Redesigning a nanobody against ZapA

The starting design is a 112-residue nanobody modelled against the bacterial cell division protein ZapA. Nothing here is measured: every structure and every effect is a computed prediction.

Target sequence: MSSRVELTLLGQTLTVRTEASEGYVRTLARYLETRVATLHESGVQDPSKALLLAALDITDELFRAREDKDKTAGDVGARLGALLTLLEQATPKPP

Starting nanobody: EVQLVESGGGLVQAGGSLRLSCVASGITVEDSYLAWYRQPPGNERDWVATIGTLLTYYADSVKGRFTVSRDNAKNTLYLQMNSLEPEDTATYYCWDYPNNIWGQGTLVTVSS

Numbering is sequential along each chain, without an antibody scheme. The nanobody sits across a target helix and the loops nearby. Its CDR2 residues Leu54, Leu55 and Tyr57 lie along the helix around the target's Glu33. Tyr33 in CDR1 and Tyr97 in CDR3 both meet the target's Leu10 and His40, while framework residues Tyr37 and Trp47 cover the target's His40, Glu41 and Gln45 between them. Each step mutates the best design so far and is compared with it.

1. Is it true that G52L would leave binding unaffected? No, binding is predicted to drop. Gly52 in CDR2 only grazes the target's Glu33, and with leucine the model finds no reliable binding arrangement. There may be too little room here for a side chain. Glycine stays.

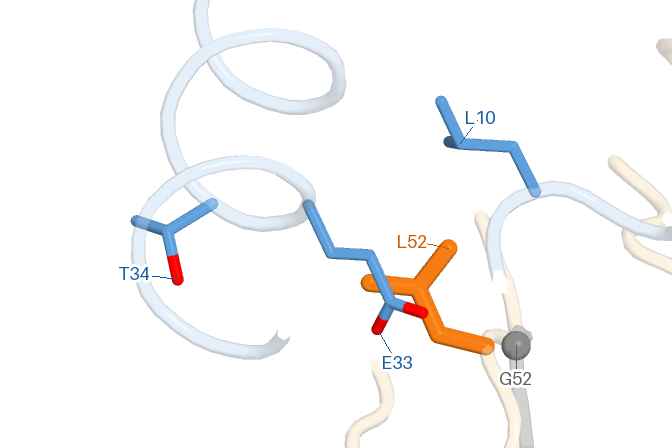
G52L overlaid on the earlier pose near target Leu10, Glu33 and Thr34, with the old side chain gray, the new one orange and target residues blue. Only one of the repeated predictions is pictured each time, with dashes for its possible hydrogen bonds; a bond that most other predictions lack is treated as absent in the text.

2. What impact does P98Y have on binding strength? Predicted strength decreases. Pro98 in CDR3 rests against the target's Gly11, whereas the tyrosine variant has no dependable placement. A large aromatic ring may fit poorly against this target loop, so proline is retained.

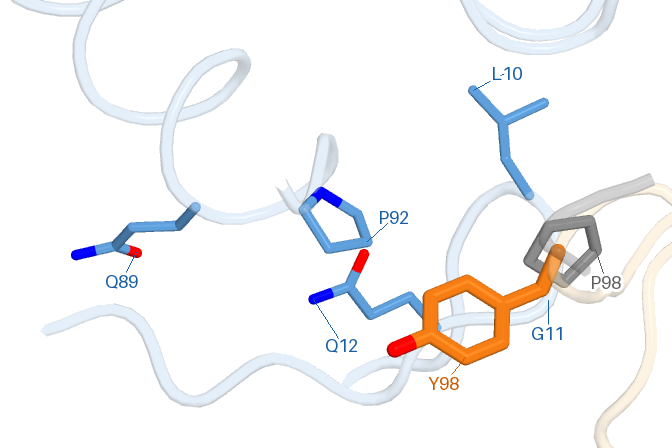
P98Y with target Leu10, Gly11 and Gln12.

3. Is Y58T+P98F positive, negative or null for affinity? Negative, by prediction. Tyr58 in CDR2 has no lasting contact with the target, Pro98 meets the target's Gly11, and the double mutant cannot be placed with confidence. Another ring at 98 echoes step 2, but either mutation could be responsible. Neither is kept.

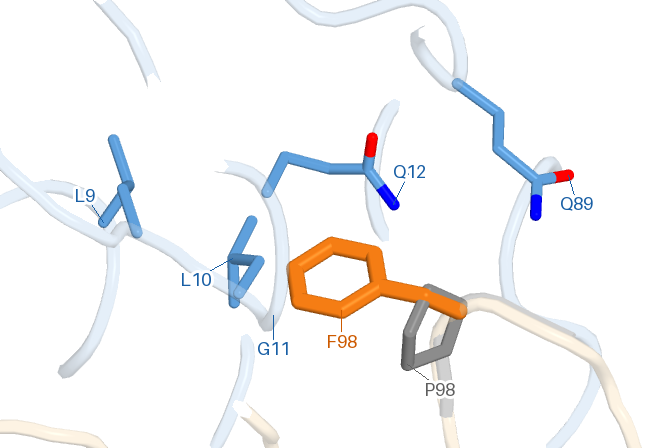
P98F overlaid on the earlier pose near target Leu10, Gly11 and Gln12.

4. Would D31A leave binding as it is? Yes, predicted binding is essentially unaffected. Asp31 in CDR1 just brushes the target's Thr8 and Gly11, and alanine does the same. The negative charge seems to contribute little at this edge of the interface. The best design so far keeps Asp31.

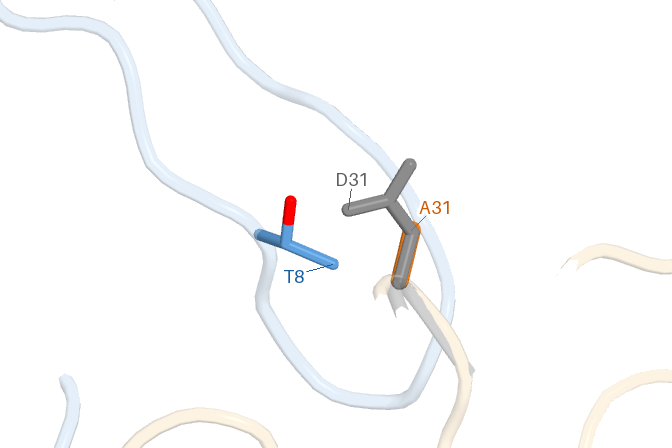
D31A beside target Thr8.

5. How does L54A affect binding strength? Computed strength increases. Leu54 in CDR2 presses against the target's Ala29, Arg30 and Glu33, while alanine only skims the last two. Nearby, the backbone hydrogen bond to target Glu33 passes from Leu55 to Thr53, and Thr53 stops leaning on target Thr8. Pro98 also reaches target Gln12. The smaller side chain may let the loop settle more comfortably on the helix. L54A is carried forward.

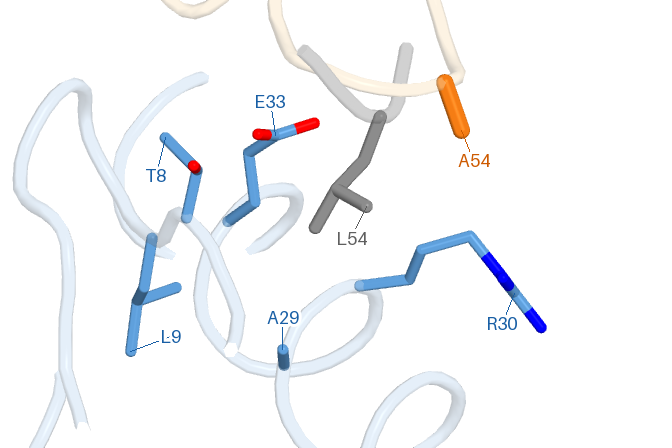
L54A with target Ala29, Arg30 and Glu33.

6. How does Y33P rate for affinity: positive, negative or null? Strongly negative in the prediction. Tyr33 in CDR1 lies against the target's Leu10, Glu33 and His40 and, at this stage, hydrogen-bonds to the backbone of target Ala37. With proline, no credible complex emerges. Proline lacks both the reach and the hydroxyl, and may distort the strand leaving CDR1. Tyrosine stays.

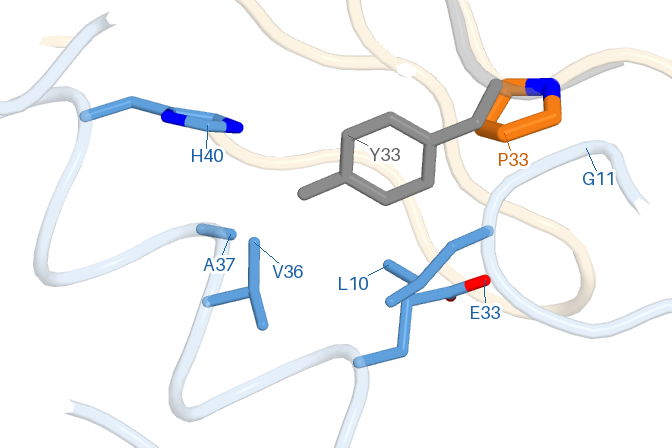
Y33P overlaid on the earlier pose near target Leu10, Glu33, Ala37 and His40.

7. Is it true that Y33K would make no difference to binding? No, binding is expected to fall sharply. Lysine could in principle pair with the target's Glu33, but this variant has no reliable placement either. A flexible, charged chain is probably a poor substitute for a flat ring against target Leu10 and His40. Tyr33 is again retained.

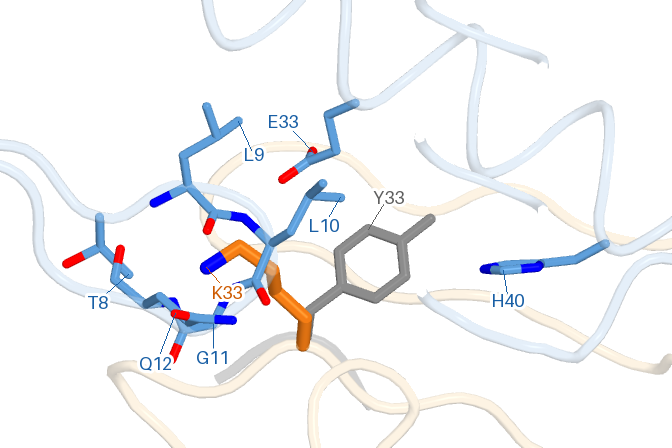
Y33K overlaid on the earlier pose near target Leu10, Glu33 and His40.

8. What does S32L do to binding strength? Predicted strength decreases greatly. Ser32 in CDR1 makes only glancing contact with the target's Gly11, yet leucine leaves the docking uncertain. So faint a contact cannot explain the loss, though extra bulk might disturb the loop next to Tyr33. The mutation is discarded.

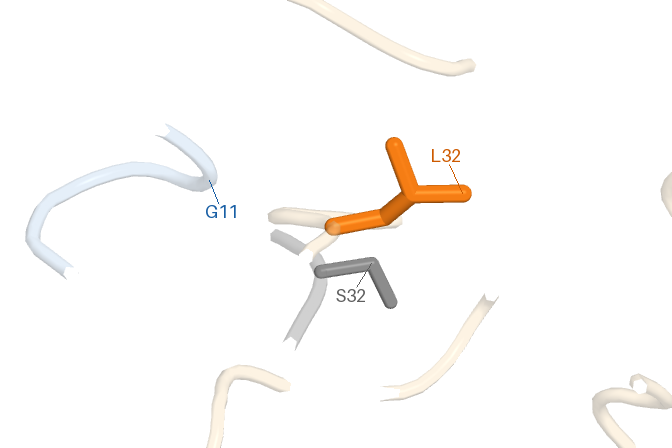
S32L overlaid on the earlier pose near target Gly11.

9. Would A54V+A59H be positive, negative or null for affinity? Strongly negative, as modelled. In CDR2, Ala54 lightly touches the target's Arg30 and Glu33, and Ala59 the target's Glu41. With both enlarged, the model settles on no clear arrangement. Crowding is plausible, but the larger leucine did dock at 54, and neither mutation is tested alone. Both alanines stay.

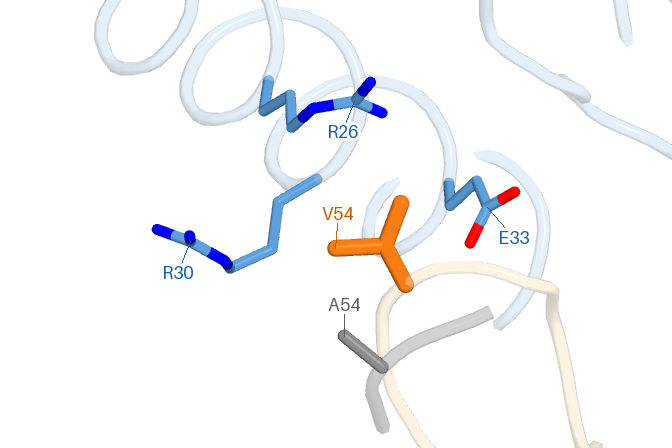
A54V with target Arg26, Arg30 and Glu33.

10. Is it true that Y97F would leave binding unchanged? No, binding is predicted to rise. Tyr97 in CDR3 sits among the target's Leu10, Val36, His40 and Pro47 and hydrogen-bonds to the backbone of that proline. Phenylalanine gives up the bond, keeps the other contacts and adds target Ala50. This largely nonpolar pocket appears to suit a plain ring better than one carrying a hydroxyl. Y97F joins the best design so far.

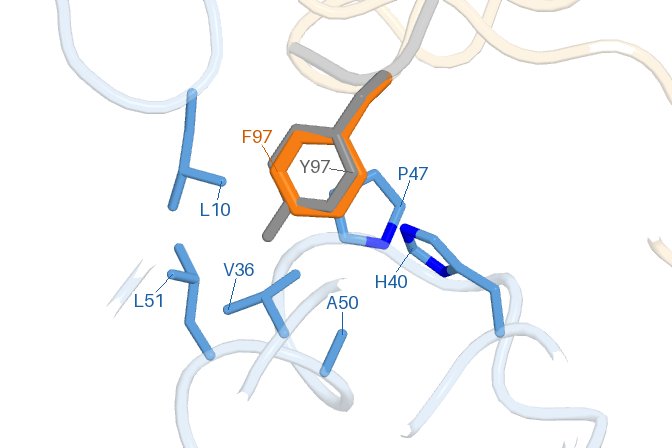
Y97F among target Leu10, Val36, His40, Pro47 and Ala50.

11. What is the impact of Y57F on binding strength? Computed strength decreases sharply. Tyr57 in CDR2 lies along the target's Glu33, Thr34 and Ala37 and hydrogen-bonds to the first two. The phenylalanine variant has no trustworthy placement. Since only the hydroxyl is removed, its bonds probably matter on this polar stretch of helix, in contrast to step 10. Tyrosine stays.

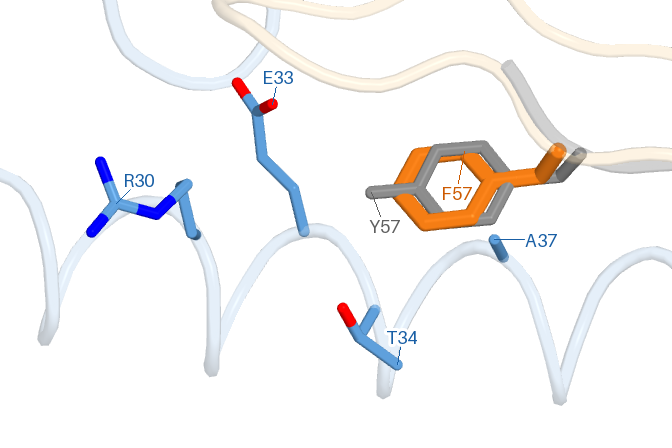
Y57F with target Glu33, Thr34 and Ala37.

12. Does L55Y rate as positive, negative or null for affinity? Negative, according to the model. Leu55 in CDR2 now only brushes the target's Glu33 and Thr34. Tyrosine leans on target Arg30, and Phe97 gains contact with target Leu51. These added contacts do not explain the drop, although a bulky ring might hinder how CDR2 seats. The mutation is set aside.

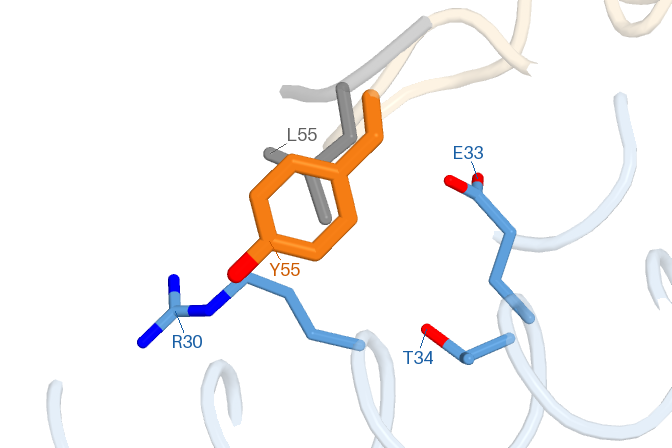
L55Y with target Arg30, Glu33 and Thr34.

13. Would binding be unaffected by Y57S? No, a large drop is predicted. Serine keeps a hydroxyl but holds none of tyrosine's contacts with the target's Glu33, Thr34 and Ala37. Thr53 also loses its backbone bond to target Glu33, and Phe97 its contact with target Ala50. The hydroxyl apparently needs the ring to carry it to the helix. Tyr57 remains.

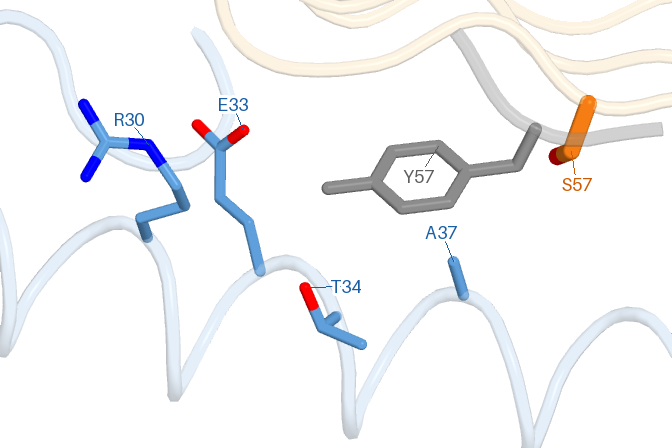
Y57S with target Glu33, Thr34 and Ala37.

14. How does D31T+P98L change binding strength? Predicted strength increases. Thr31 grazes the target's Thr8 and Gly11 just as aspartate did. Where Pro98 met target Gly11 and Gln12, leucine rests on Gln12. Elsewhere in CDR3, Asn100 gains a hydrogen bond to target Gln45, and Phe97 trades target Ala50 for Leu51. Replacing the rigid proline may let the loop adjust, but neither mutation is isolated. Both are carried forward.

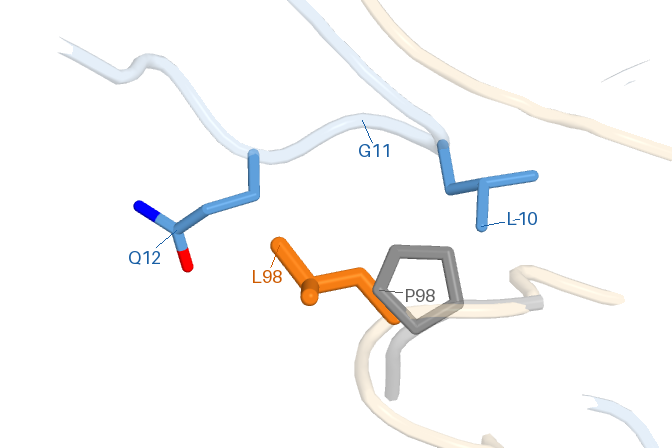
P98L with target Leu10, Gly11 and Gln12.

15. Is L55G positive, negative or null for affinity? Positive in the prediction. Leu55 at this point leans on the target's Arg30, whereas glycine forms a backbone hydrogen bond to target Glu33. Ala54 gains such a bond too, along with firmer contact with target Arg30, and Thr31 settles against target Thr8. Glycine probably lets the turn present its backbone to the glutamate, which also fits the poorer result with tyrosine. L55G is kept.

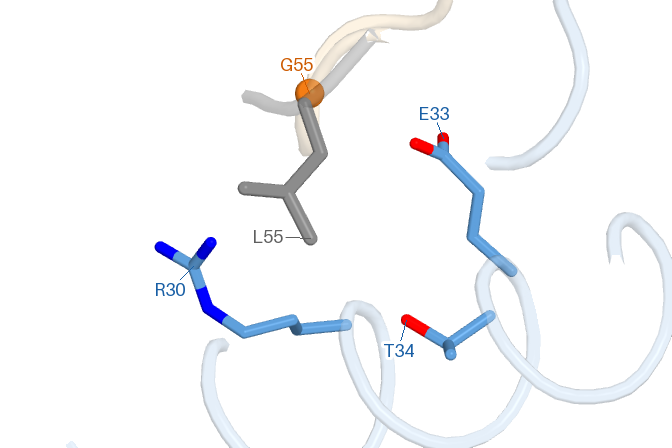
L55G with target Arg30, Glu33 and Thr34.

16. Is it true that Y57P would have no effect on binding? No, modelled binding drops. Tyrosine's hydrogen bond to the target's Glu33 and its cover of the helix give way to a faint touch on target Ala37. Gly55 loses its bond to target Glu33, while Thr31 and Asp60 lose contact with target Thr8 and Glu41, respectively. Tyr57 seems to steady the wider interface, and it stays.

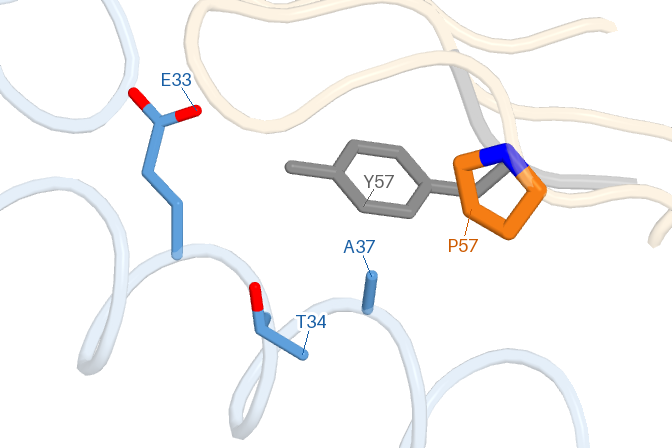
Y57P with target Glu33, Thr34 and Ala37.

17. What impact does S32T have on binding strength? Computed strength decreases. Threonine skims the target's Gly11 much as serine does, and Phe97 regains target Ala50, so the contacts offer no explanation. Together with step 8, the result suggests that this CDR1 position tolerates added bulk poorly. Serine is retained.

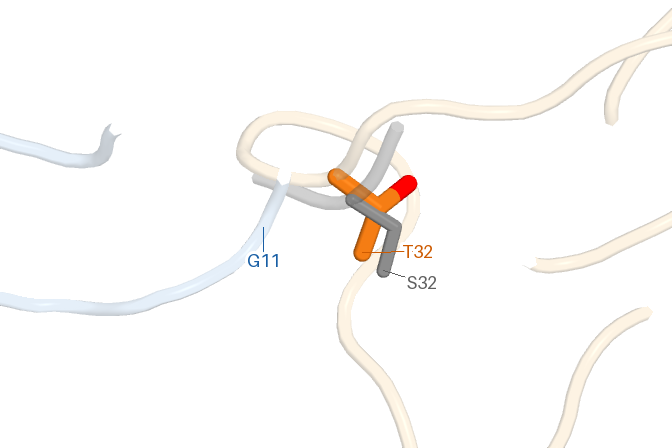
S32T beside target Gly11.

18. How does G52D rate for affinity: positive, negative or null? Strongly negative, by prediction. Gly52 lies just within reach of the target's Glu33, and with aspartate no convincing complex forms. Leucine also lowers predicted binding here, so space is probably limiting, and repulsion between the two acids may add to the cost. Glycine stays.

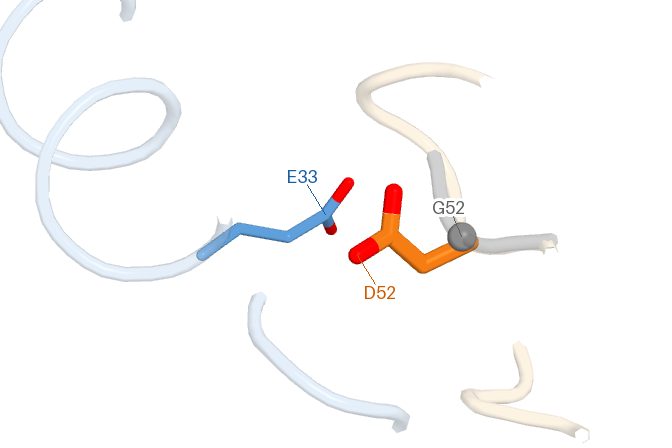
G52D overlaid on the earlier pose near target Glu33.

19. Would T31E leave binding unaffected? Yes, predicted binding is essentially the same. Thr31 rests against the target's Thr8, and glutamate keeps that contact while adding a hydrogen bond to it. At the edge of the interface, such a bond may be worth little more than the bonds to water it replaces. The best design so far keeps Thr31.

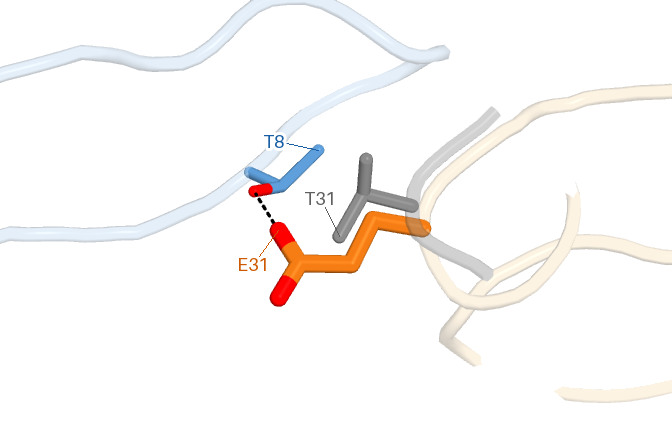
T31E beside target Thr8.

The best design overall comes from step 15 and carries D31T+L54A+L55G+Y97F+P98L. Its predicted binding is far better than that of the starting design, and its interface is modelled with confidence.

Final nanobody: EVQLVESGGGLVQAGGSLRLSCVASGITVETSYLAWYRQPPGNERDWVATIGTAGTYYADSVKGRFTVSRDNAKNTLYLQMNSLEPEDTATYYCWDFLNNIWGQGTLVTVSS

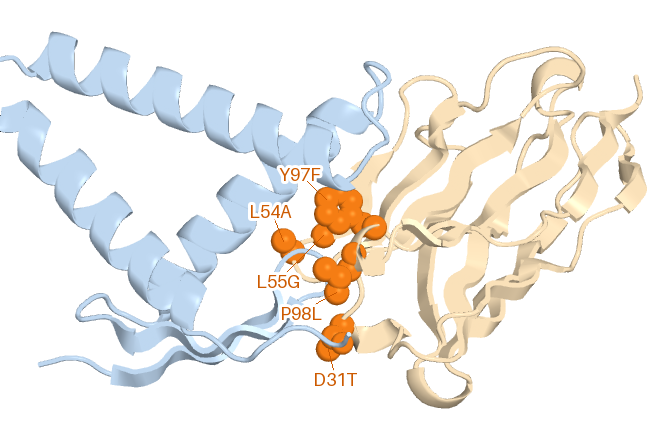
The whole final complex, with the target pale blue, the nanobody pale orange and side chains that differ from the start as orange spheres.

For this target, the predictions favor three aromatic anchors on the nanobody. Phe97 fills the mostly nonpolar pocket of target Leu10, Val36, His40, Pro47 and Leu51, where it does better without a hydroxyl. Tyr57 appears to need both ring and hydroxyl to cover the helix and bond to target Glu33. Tyr33 spans target Leu10, Glu33 and His40, and neither proline nor lysine can stand in for it.

They also favor a compact CDR2, with Gly52, Ala54 and Gly55, so that the backbone of residues 53 to 55 can hydrogen-bond to the target's Glu33. Position 31 accepts varied side chains, and Leu98 suits the target's Gly11 and Gln12, though it is tested only alongside Thr31. Nanobody Tyr37, Trp47, Asp60, Trp95, Asn100 and Trp102 cover the target from His40 to Pro47, but no step probes their importance.

The predictions argue against a side chain at 52, especially an acidic one, anything larger than serine at 32, bulk at 54 or 55, an aromatic ring at 98, and giving up either Tyr33 or Tyr57.